# Substitutions at the interface of an antibody Fv and the chaperone FliS

The starting design was an antibody Fv set against a largely helical face of FliS, a flagellar secretion chaperone from Paenibacillus. Binding was never measured: every structure and outcome described here is a computational prediction.

Target sequence: MAPTPNYQQQYLKAKVETASPGDLTLLLYEELHRKLNMARVLYEKGQFPEMMDRLHGARSILYEFIATLNFEYEISHQLRQLYDYYIRRIGDFAVNKDISILDEVIEFAREYTDTWRQALAQVKSAKGKS

Starting design: VH: QVQLVQSGAEVKKPGASVKVSCKASGYTFIKHPINWMRQAPGQGLEWMGWIFPVNGSTTYADKFQGRVTFTLDTSISTAYMELSRLRSDDTAVYYCARLALFNLIGKSYWGQGTLVTVSS VL: DVVMTQSPLSLPVTLGQPASISCRSSQSLVDFNVFTMLHWYLQKPGQSPQLLIYLASNRASGVPDRFSGSGSGTDFTLKISRVEAEDVGVYYCMQTFSTPYTFGQGTKLEIK

This is the structural model for those sequences.
């Protein structure tokens, strides 16, 4: 499976000129999706130590999402519930190797990457018109 | 096809309770909150709260706190709203809805509504 | 609680003419500094509400391009460029920025 496009930048604190919070969130979703797809490829090749490294990286991104949530916003409370759930699902897959669990988490990552990309593109288009 | 199908109309006396069901199909039930709204005859829409099937977490509007309870049966992809100590001003159509992460993705799915009539 | 105030509450319109509905929130609806958590619904007679506009300005799937939304912060507008008979119903703005989620009072659009 081809990797998801990285919008020219990976998440790097030292390189951020002043990315918007939304741009950083999208970059992290894209990286989450990439790590999970890499994990699936490594699973198919039987390269389990390398797969586990990708799964750890994916969970680290979800913990970063939780750490940066602003709970003054209601959407953050619902996002926290989803992030907690998918952190557990990654752990479940790591233990039992049931690929359907990994595929569930990949689909979540894909769906939310697409959602944030679409929403941000629409916001940027609206700003360009004002 | 995402679909939310609600239980039929009910007539209740003041002081009674009502339990409205909302059966979901066409999507993974636990991944999306279910919101409950109501609309009194000839009036506007009022949000009552949500339940998130992923872990049973609930939020109730303050107006209904202490009188409303949301529950689930995940084995049949069904959410329930129970409203107790009914008053005549609880007469309304009650809706369940999946608002797709606060409408971020431009999709919302509503049940057909359940008329609850409270008559003294 | 975030109060949503719509105007007008009654909107008689001649077929083919434009219509405009205003919605004002008691506080900013911007989440994550990017998302305006304001949505527009149409409830046609005898039906459940249907989503028209999400995040202030985006048309939901299947919604004709004669519907447009605009605004930011606290002041929002829904416009219909040319009203058709099927547009009759009650229009609601709704905020999902914070609980309780709240609706405007509704604007009843009628053909005069």
């Amino acid at each position: 499976m081809a990797p998801t496009p990285n919008y020219q930048q990976q998440y790097l604190k030292a390189k951020v000129e002043t990315a918007s919070p939304g741009d950083l969130t999208l970059l992290l979703y894209e990286e989450l999706h990439r790590k999970l797809n890499m994990a699936r490829v490594l699973y198919e090749k039987g390269q389990f130590p390398e797969m586990m490294d990708r799964l750890h990286g994916a969970r680290s991104i979800l913990y970063e999402f939780i750490a940066t949530l602003n709970f003054e916003y209601e959407i953050s409370h619902q996002l926290r519930q989803l992030y907690d759930y998918y952190i557990r699902r990654i752990g479940d897959f790591a233990v039992n190797k049931d690929i359907s669990i990994l595929d569930e988490v990949i689909e979540f990552a894909r769906e939310y990457t697409d959602t944030w990309r679409q929403a941000l593109a629409q916001v940027k288009s609206a700003k360009g018109k004002s | 096809q995402v679909q939310l199908v609600q239980s039929g109309a009910e007539v209740k006396k003041p002081g009674a309770s009502v339990k409205v069901s909302c059966k979901a199909s066409g999507y993974t039930f636990i991944k999306h909150p279910i919101n409950w709204m109501r609309q009194a005859p000839g009036q506007g829409l009022e949000w009552m709260g949500w339940i998130f099937p992923v872990n049973g977490s609930t939020t109730y509007a303050d107006k209904f706190q202490g009188r409303v309870t949301f529950t689930l049966d995940t084995s049949i992809s069904t959410a329930y709203m129970e409203l107790s100590r009914l008053r005549s001003d609880d007469t309304a159509v009650y809706y369940c809805a999946r608002l797709a992460l606060f409408n971020l993705i431009g999709k919302s799915y509503w049940g057909q509504g359940t008329l609850v009539t409270v008559s003294s | 609680d975030v109060v949503m105030t719509q105007s007008p509450l009654s909107l008689p319109v001649t077929l083919g003419q434009p219509a405009s509905i205003s919605c004002r929130s008691s506080q900013s609806l911007v989440d994550f500094n990017v998302f305006t958590m304001l949505h527009w619904y149409l409830q046609k007679p005898g039906q459940s509400p249907q989503l028209l506009i999400y995040l202030a300005s985006n048309r939901a799937s299947g919604v004709p391009d004669r519907f447009s939304g605009s605004g930011s912060g606290t002041d929002f507008t829904l416009k219909i460029s040319r009203v058709e008979a099927e547009d009759v119903g009650v229009y609601y703005c709704m905020q999902t920025f914070s609980t309780p989620y709240t609706f405007g009072q509704g604007t009843k659009l009628e053909i005069k």

Residues are numbered sequentially along each chain, not by an antibody convention. Heavy-chain CDR-H1 and CDR-H2 lay along the target helix bearing E74, Q78, Q81, L82 and Y85, while CDR-H3 spanned from that helix to target Y112 and T115. The light chain met the target loop at Y73 and reached a nonpolar patch around target W116 and A119. Each trial altered the current lead, the best design up to that point, and was compared with it.

## Trial 1: Heavy-chain K31R

With heavy-chain K31R, predicted binding was stronger. The lysine in CDR-H1 had only grazed target L82 and Y86. Arginine rested against target L82 and F108, hydrogen-bonded to Y86 and formed salt bridges with E107 and E111. Its broad guanidinium group probably suited this acidic patch by engaging several partners at once. Heavy-chain H32 also gained a hydrogen bond to target E111, while light-chain N58 lost one to target Q122. This variant became the current lead.

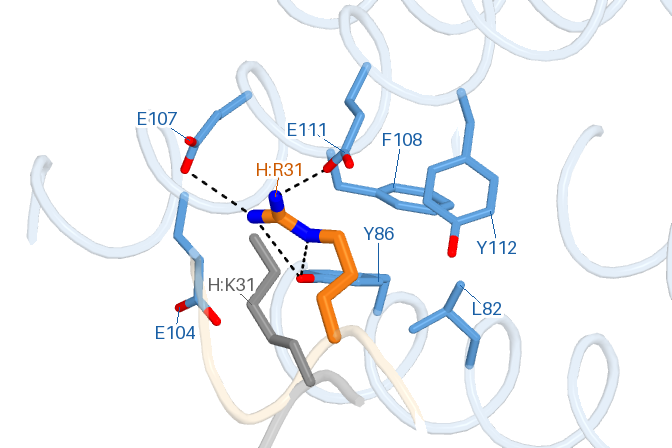
Heavy-chain K31R, with the old side chain in gray, the new one in orange and target residues, including Y86, E107, F108 and E111, in blue. These views use one predicted model apiece and draw its polar contacts as dashes; a bond that most other predictions lack is treated as absent in the text.

## Trial 2: Heavy-chain F52T

Heavy-chain F52T was predicted to impair binding severely. The CDR-H2 phenylalanine had covered target Q78, Q81 and L82, a stretch of helix that threonine was probably too small to span. The variant could not be placed reliably on the target, and F52 was retained.

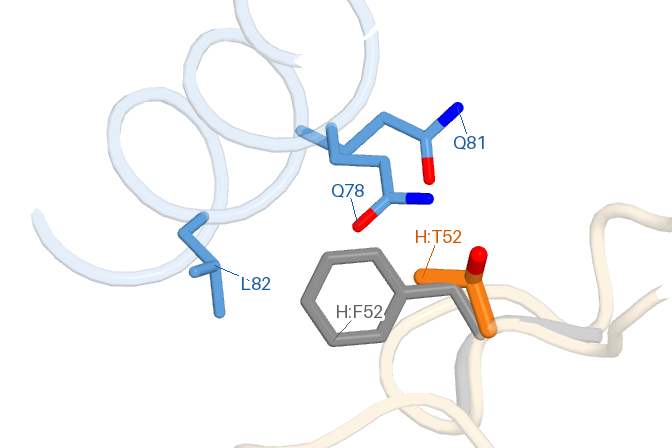
Heavy-chain F52T beside target Q78, Q81 and L82.

## Trial 3: Heavy-chain F52S

The heavy-chain F52S variant was predicted to bind far worse. It too lacked a dependable bound structure and was set aside. The shared fate of two small hydroxyl side chains suggested that target Q78, Q81 and L82 favored a broad nonpolar partner.

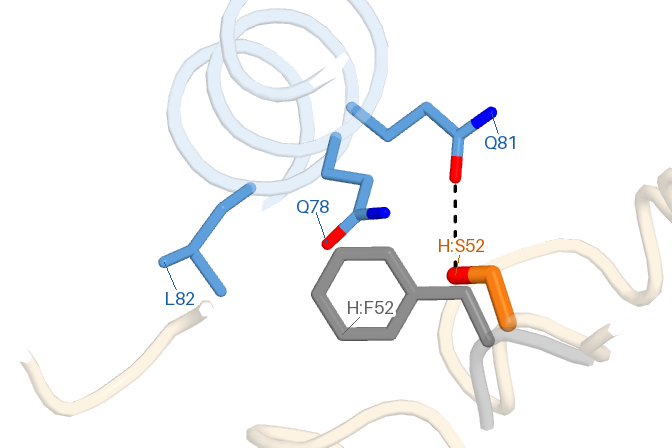
Heavy-chain F52S with target Q78, Q81 and L82.

## Trial 4: Light-chain Y54K

Light-chain Y54K made predicted binding much weaker. This framework tyrosine had merely brushed target Q118 and Q122, and the variant yielded no trustworthy complex, so the contacts did not explain so large a loss. The ring may have supported neighboring binding loops, or a positive charge may have been poorly tolerated. Tyrosine stayed.

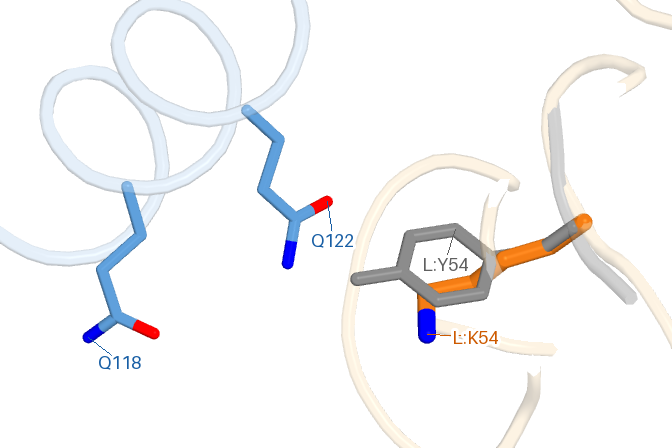
Light-chain Y54K near target Q118 and Q122.

## Trial 5: Light-chain F35Y and S98G

Together, light-chain F35Y and S98G were predicted to impair binding greatly. In CDR-L1, F35 had lain against target W116, A119 and V123; tyrosine kept the latter two but lost W116. Position 98 in CDR-L3 remained at the fringe of target E74, but neighboring light-chain F97 lost its backbone hydrogen bond to that residue. A hydroxyl on a nonpolar patch or a loop loosened by glycine could have been responsible. Neither substitution was kept.

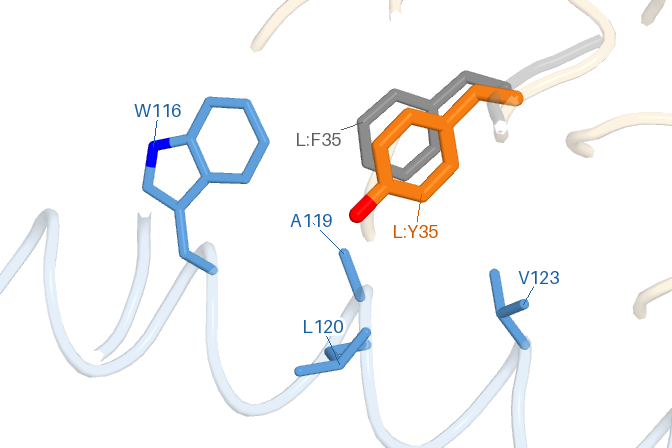
Light-chain F35Y among target W116, A119, L120 and V123.

## Trial 6: Light-chain N58D and T99I

With light-chain N58D and T99I, predicted binding was far weaker. N58 in CDR-L2 had touched target Q122, and T99 in CDR-L3 had touched target E74. The pair added a negative charge at one site and nonpolar bulk beside a carboxylate at the other. No reliable bound arrangement emerged, the two effects could not be separated, and both substitutions were dropped.

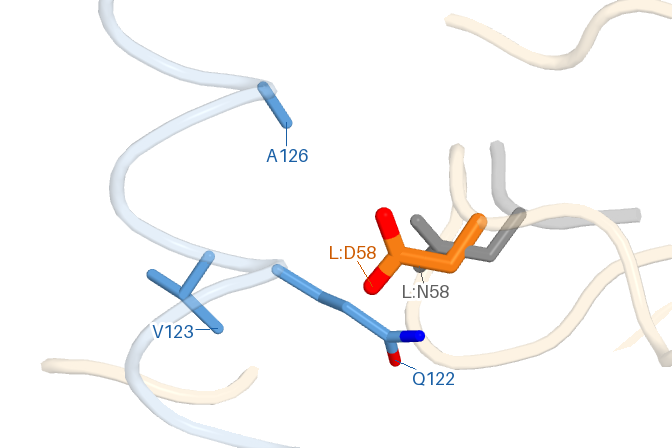
Light-chain N58D with target Q122, V123 and A126.

## Trial 7: Light-chain D31Q

Light-chain D31Q left predicted binding essentially unchanged. Glutamine in CDR-L1 leaned on target Y73 as aspartate had, and light-chain V34 gained contact with target V123. The negative charge thus seemed to matter little, and the current lead stood.

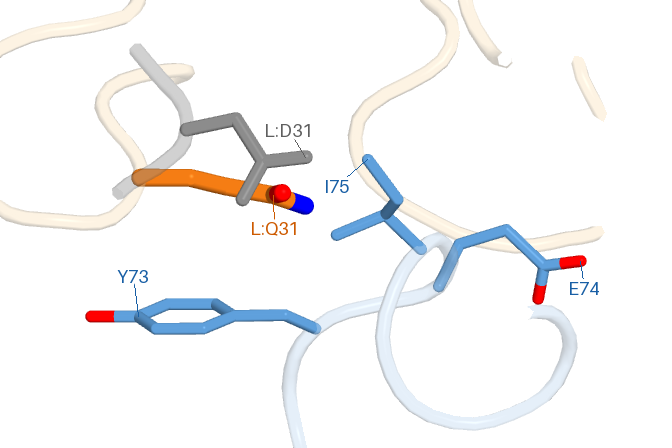
Light-chain D31Q beside target Y73, E74 and I75.

## Trial 8: Heavy-chain L101Q and light-chain Y54R

The variant combining heavy-chain L101Q with light-chain Y54R was predicted to bind much worse. Its position on the target was uncertain, and it was discarded. Leucine in CDR-H3 had nestled against target Y112 and T115, where a polar amide might fit poorly. However, a positive charge at light-chain position 54 had already been costly alone, so the contribution of L101Q remained unknown.

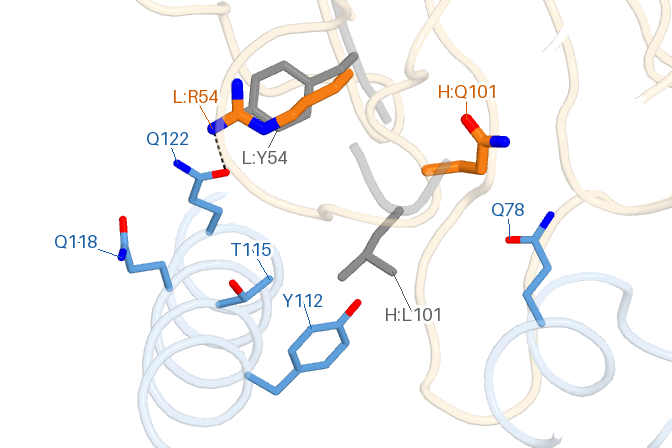
Heavy-chain L101Q and light-chain Y54R with target Q78, Y112, T115, Q118 and Q122.

## Trial 9: Heavy-chain W50F

The heavy-chain W50F variant was predicted to bind about as well as the current lead. Tryptophan in CDR-H2 had hydrogen-bonded to target E74 and contacted Q78, whereas phenylalanine, lacking a donor, simply rested against E74. Heavy-chain H32, P33 and N55 lost contacts, while heavy-chain L104 reached target T115. Why these losses cost so little was unclear. W50 remained.

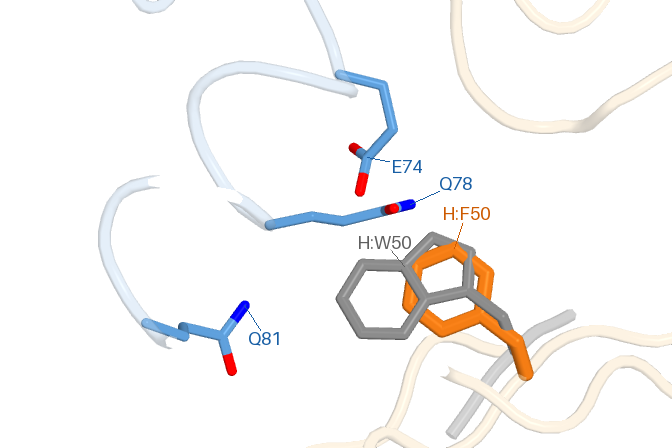
Heavy-chain W50F near target E74, Q78 and Q81.

## Trial 10: Light-chain D31I

Light-chain D31I was predicted to improve binding. Isoleucine kept the contact with target Y73, and heavy-chain F102 gained one with target L82. Since uncharged glutamine had made no real difference, the benefit plausibly came from presenting a hydrocarbon surface to the tyrosine ring. I31 joined heavy-chain R31 in the current lead.

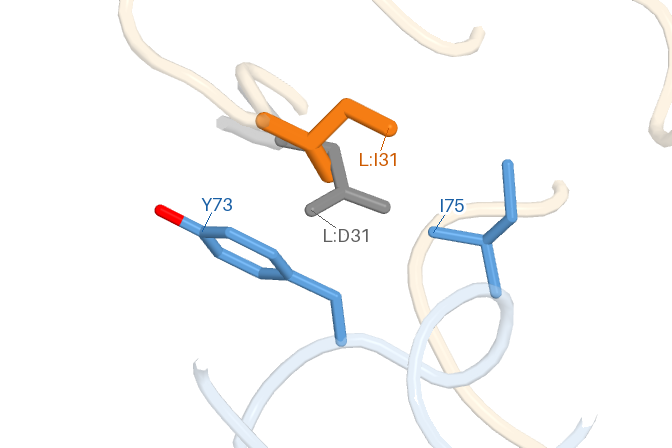
Light-chain D31I beside target Y73 and I75.

## Trial 11: Light-chain F35I and S98G

Light-chain F35I paired with S98G gave much weaker predicted binding. Phenylalanine had reached target W116, A119, L120 and V123, but isoleucine reached only W116. Light-chain position 98 again scarcely met target E74. The reduced nonpolar coverage was a plausible cause, although S98G accompanied both F35 substitutions and could have explained both losses. The pair was not kept.

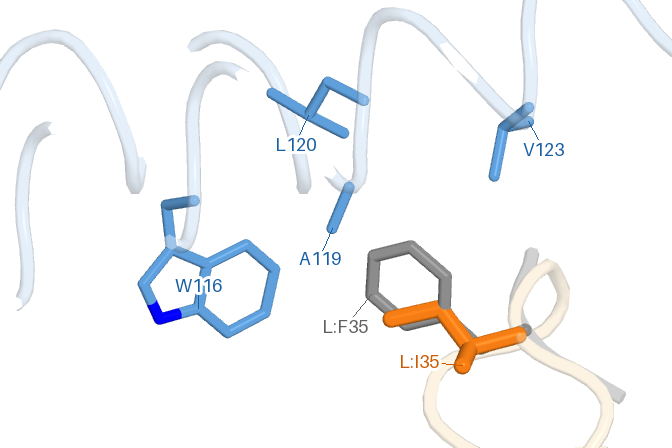
Light-chain F35I among target W116, A119, L120 and V123.

## Trial 12: Light-chain T99S

After light-chain T99S, the design was predicted to bind better. Serine still touched target E74, and the contact changes arose in the heavy chain: W50 met target H77, S57 met target Q81, and T59 hydrogen-bonded to target E74. Heavy-chain R31 lost contact with target F108, and heavy-chain H32 its bond to target E111. Removing a methyl group may have let CDR-H2 settle closer to the helix. S99 was carried forward.

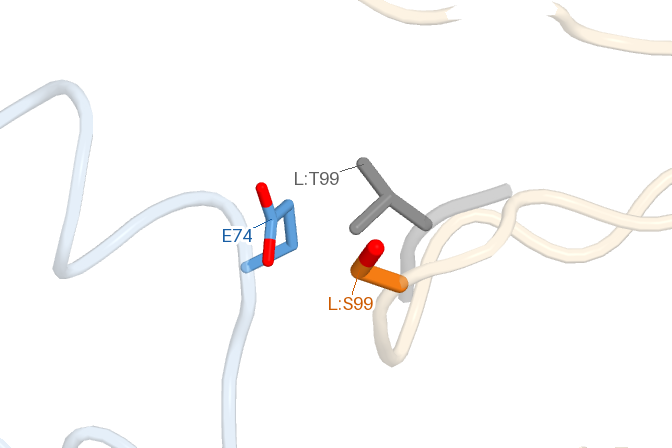
Light-chain T99S next to target E74.

## Trial 13: Light-chain N33F

Light-chain N33F had little effect on predicted binding. Both side chains contacted target P21 from CDR-L1, so the ring found no new partner. Gains at heavy-chain R31 and H32 may have offset losses at heavy-chain F102 and light-chain V34. The current lead kept N33.

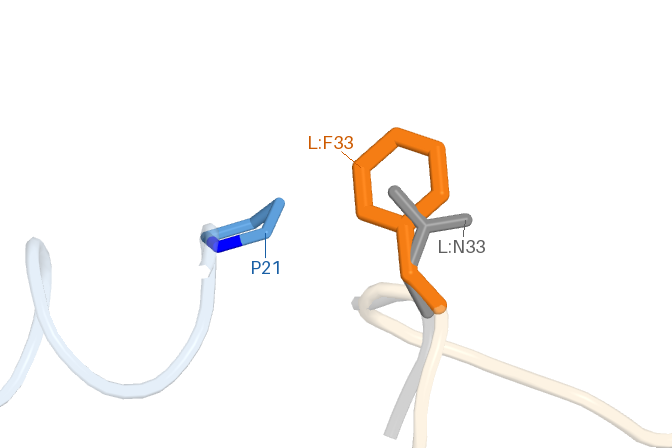
Light-chain N33F next to target P21.

## Trial 14: Heavy-chain S57H and light-chain V34G

With heavy-chain S57H and light-chain V34G, predicted binding was stronger. Histidine in CDR-H2 preserved the contact with target Q81, while glycine in CDR-L1 gave up valine's contact with target L120. Heavy-chain R31 added packing against target E107 and F108 and a backbone hydrogen bond with Y112, though heavy-chain T59 lost its bond to target E74. A larger surface against Q81 or a more pliable CDR-L1 might have helped, but neither substitution was tested alone. Both entered the current lead.

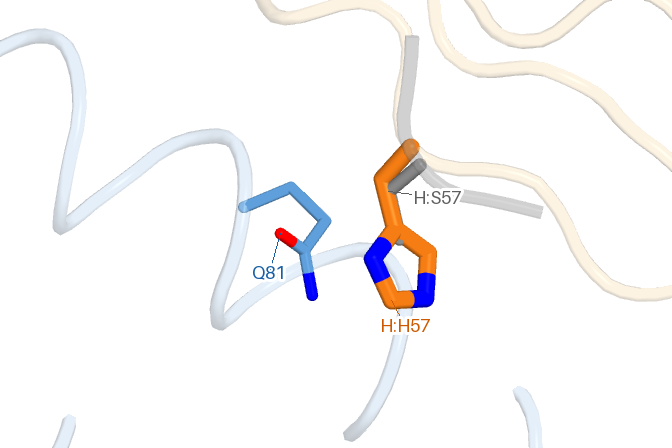
Heavy-chain S57H beside target Q81.

## Trial 15: Heavy-chain L104V and light-chain F32L

Heavy-chain L104V with light-chain F32L was predicted to impair binding. The original residues, in CDR-H3 and CDR-L1, had converged on target I75 and W116. Both smaller replacements lost those contacts: valine met target A119 instead, and leucine stayed on target Y73, adding a backbone hydrogen bond. Heavy-chain L101 and F102 took up I75 and W116, respectively, at the expense of other contacts. The nonpolar cluster seemed underfilled, though the loss could not be assigned to either substitution. Neither was retained.

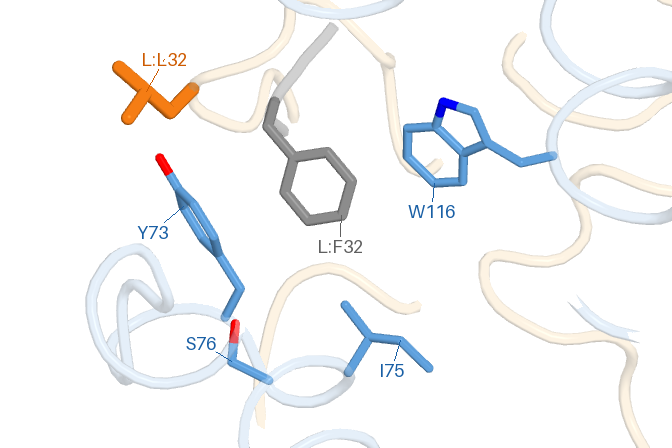
Light-chain F32L with target Y73, I75, S76 and W116.

## The final design and the preferences of FliS

The best design came from trial 14 and was predicted to bind far better than the start. It carried heavy-chain K31R and S57H with light-chain D31I, V34G and T99S.

Final design: VH: QVQLVQSGAEVKKPGASVKVSCKASGYTFIRHPINWMRQAPGQGLEWMGWIFPVNGHTTYADKFQGRVTFTLDTSISTAYMELSRLRSDDTAVYYCARLALFNLIGKSYWGQGTLVTVSS VL: DVVMTQSPLSLPVTLGQPASISCRSSQSLVIFNGFTMLHWYLQKPGQSPQLLIYLASNRASGVPDRFSGSGSGTDFTLKISRVEAEDVGVYYCMQTFSSPYTFGQGTKLEIK

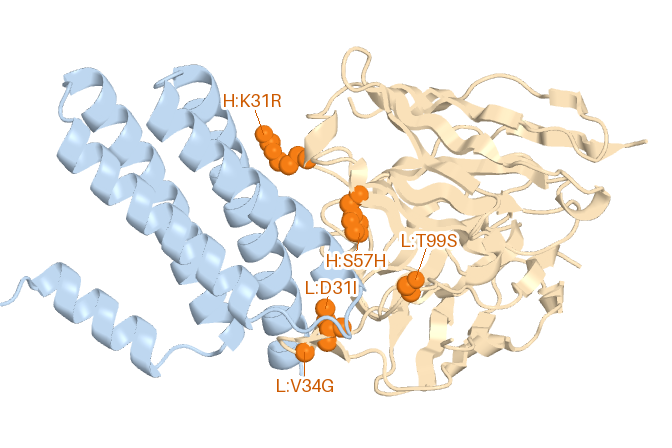
The final complex, with the target in pale blue, the binder in pale orange and side chains that differ from the start as orange spheres.

At this confidently modelled interface, the predictions favored arginine at heavy-chain 31 facing target E107 and E111, and phenylalanine at heavy-chain 52 over target Q78, Q81 and L82. They also favored a nonpolar side chain at light-chain 31 against target Y73 and a small serine at light-chain 99. Heavy-chain H57 and light-chain G34 were supported only as a pair. Heavy-chain 50 accepted either aromatic residue tried, and light-chain 33 either asparagine or phenylalanine.

Paired substitutions suggested, less firmly, keeping bulky nonpolar residues at heavy-chain 101 and 104 and light-chain 32 and 35, over target I75 and the helix from Y112 to V123. The predictions most clearly disfavored small polar residues at heavy-chain 52 and lysine in place of light-chain Y54. Light-chain Y54R, N58D, S98G and T99I appeared only in combinations predicted to bind far worse, and so warranted caution.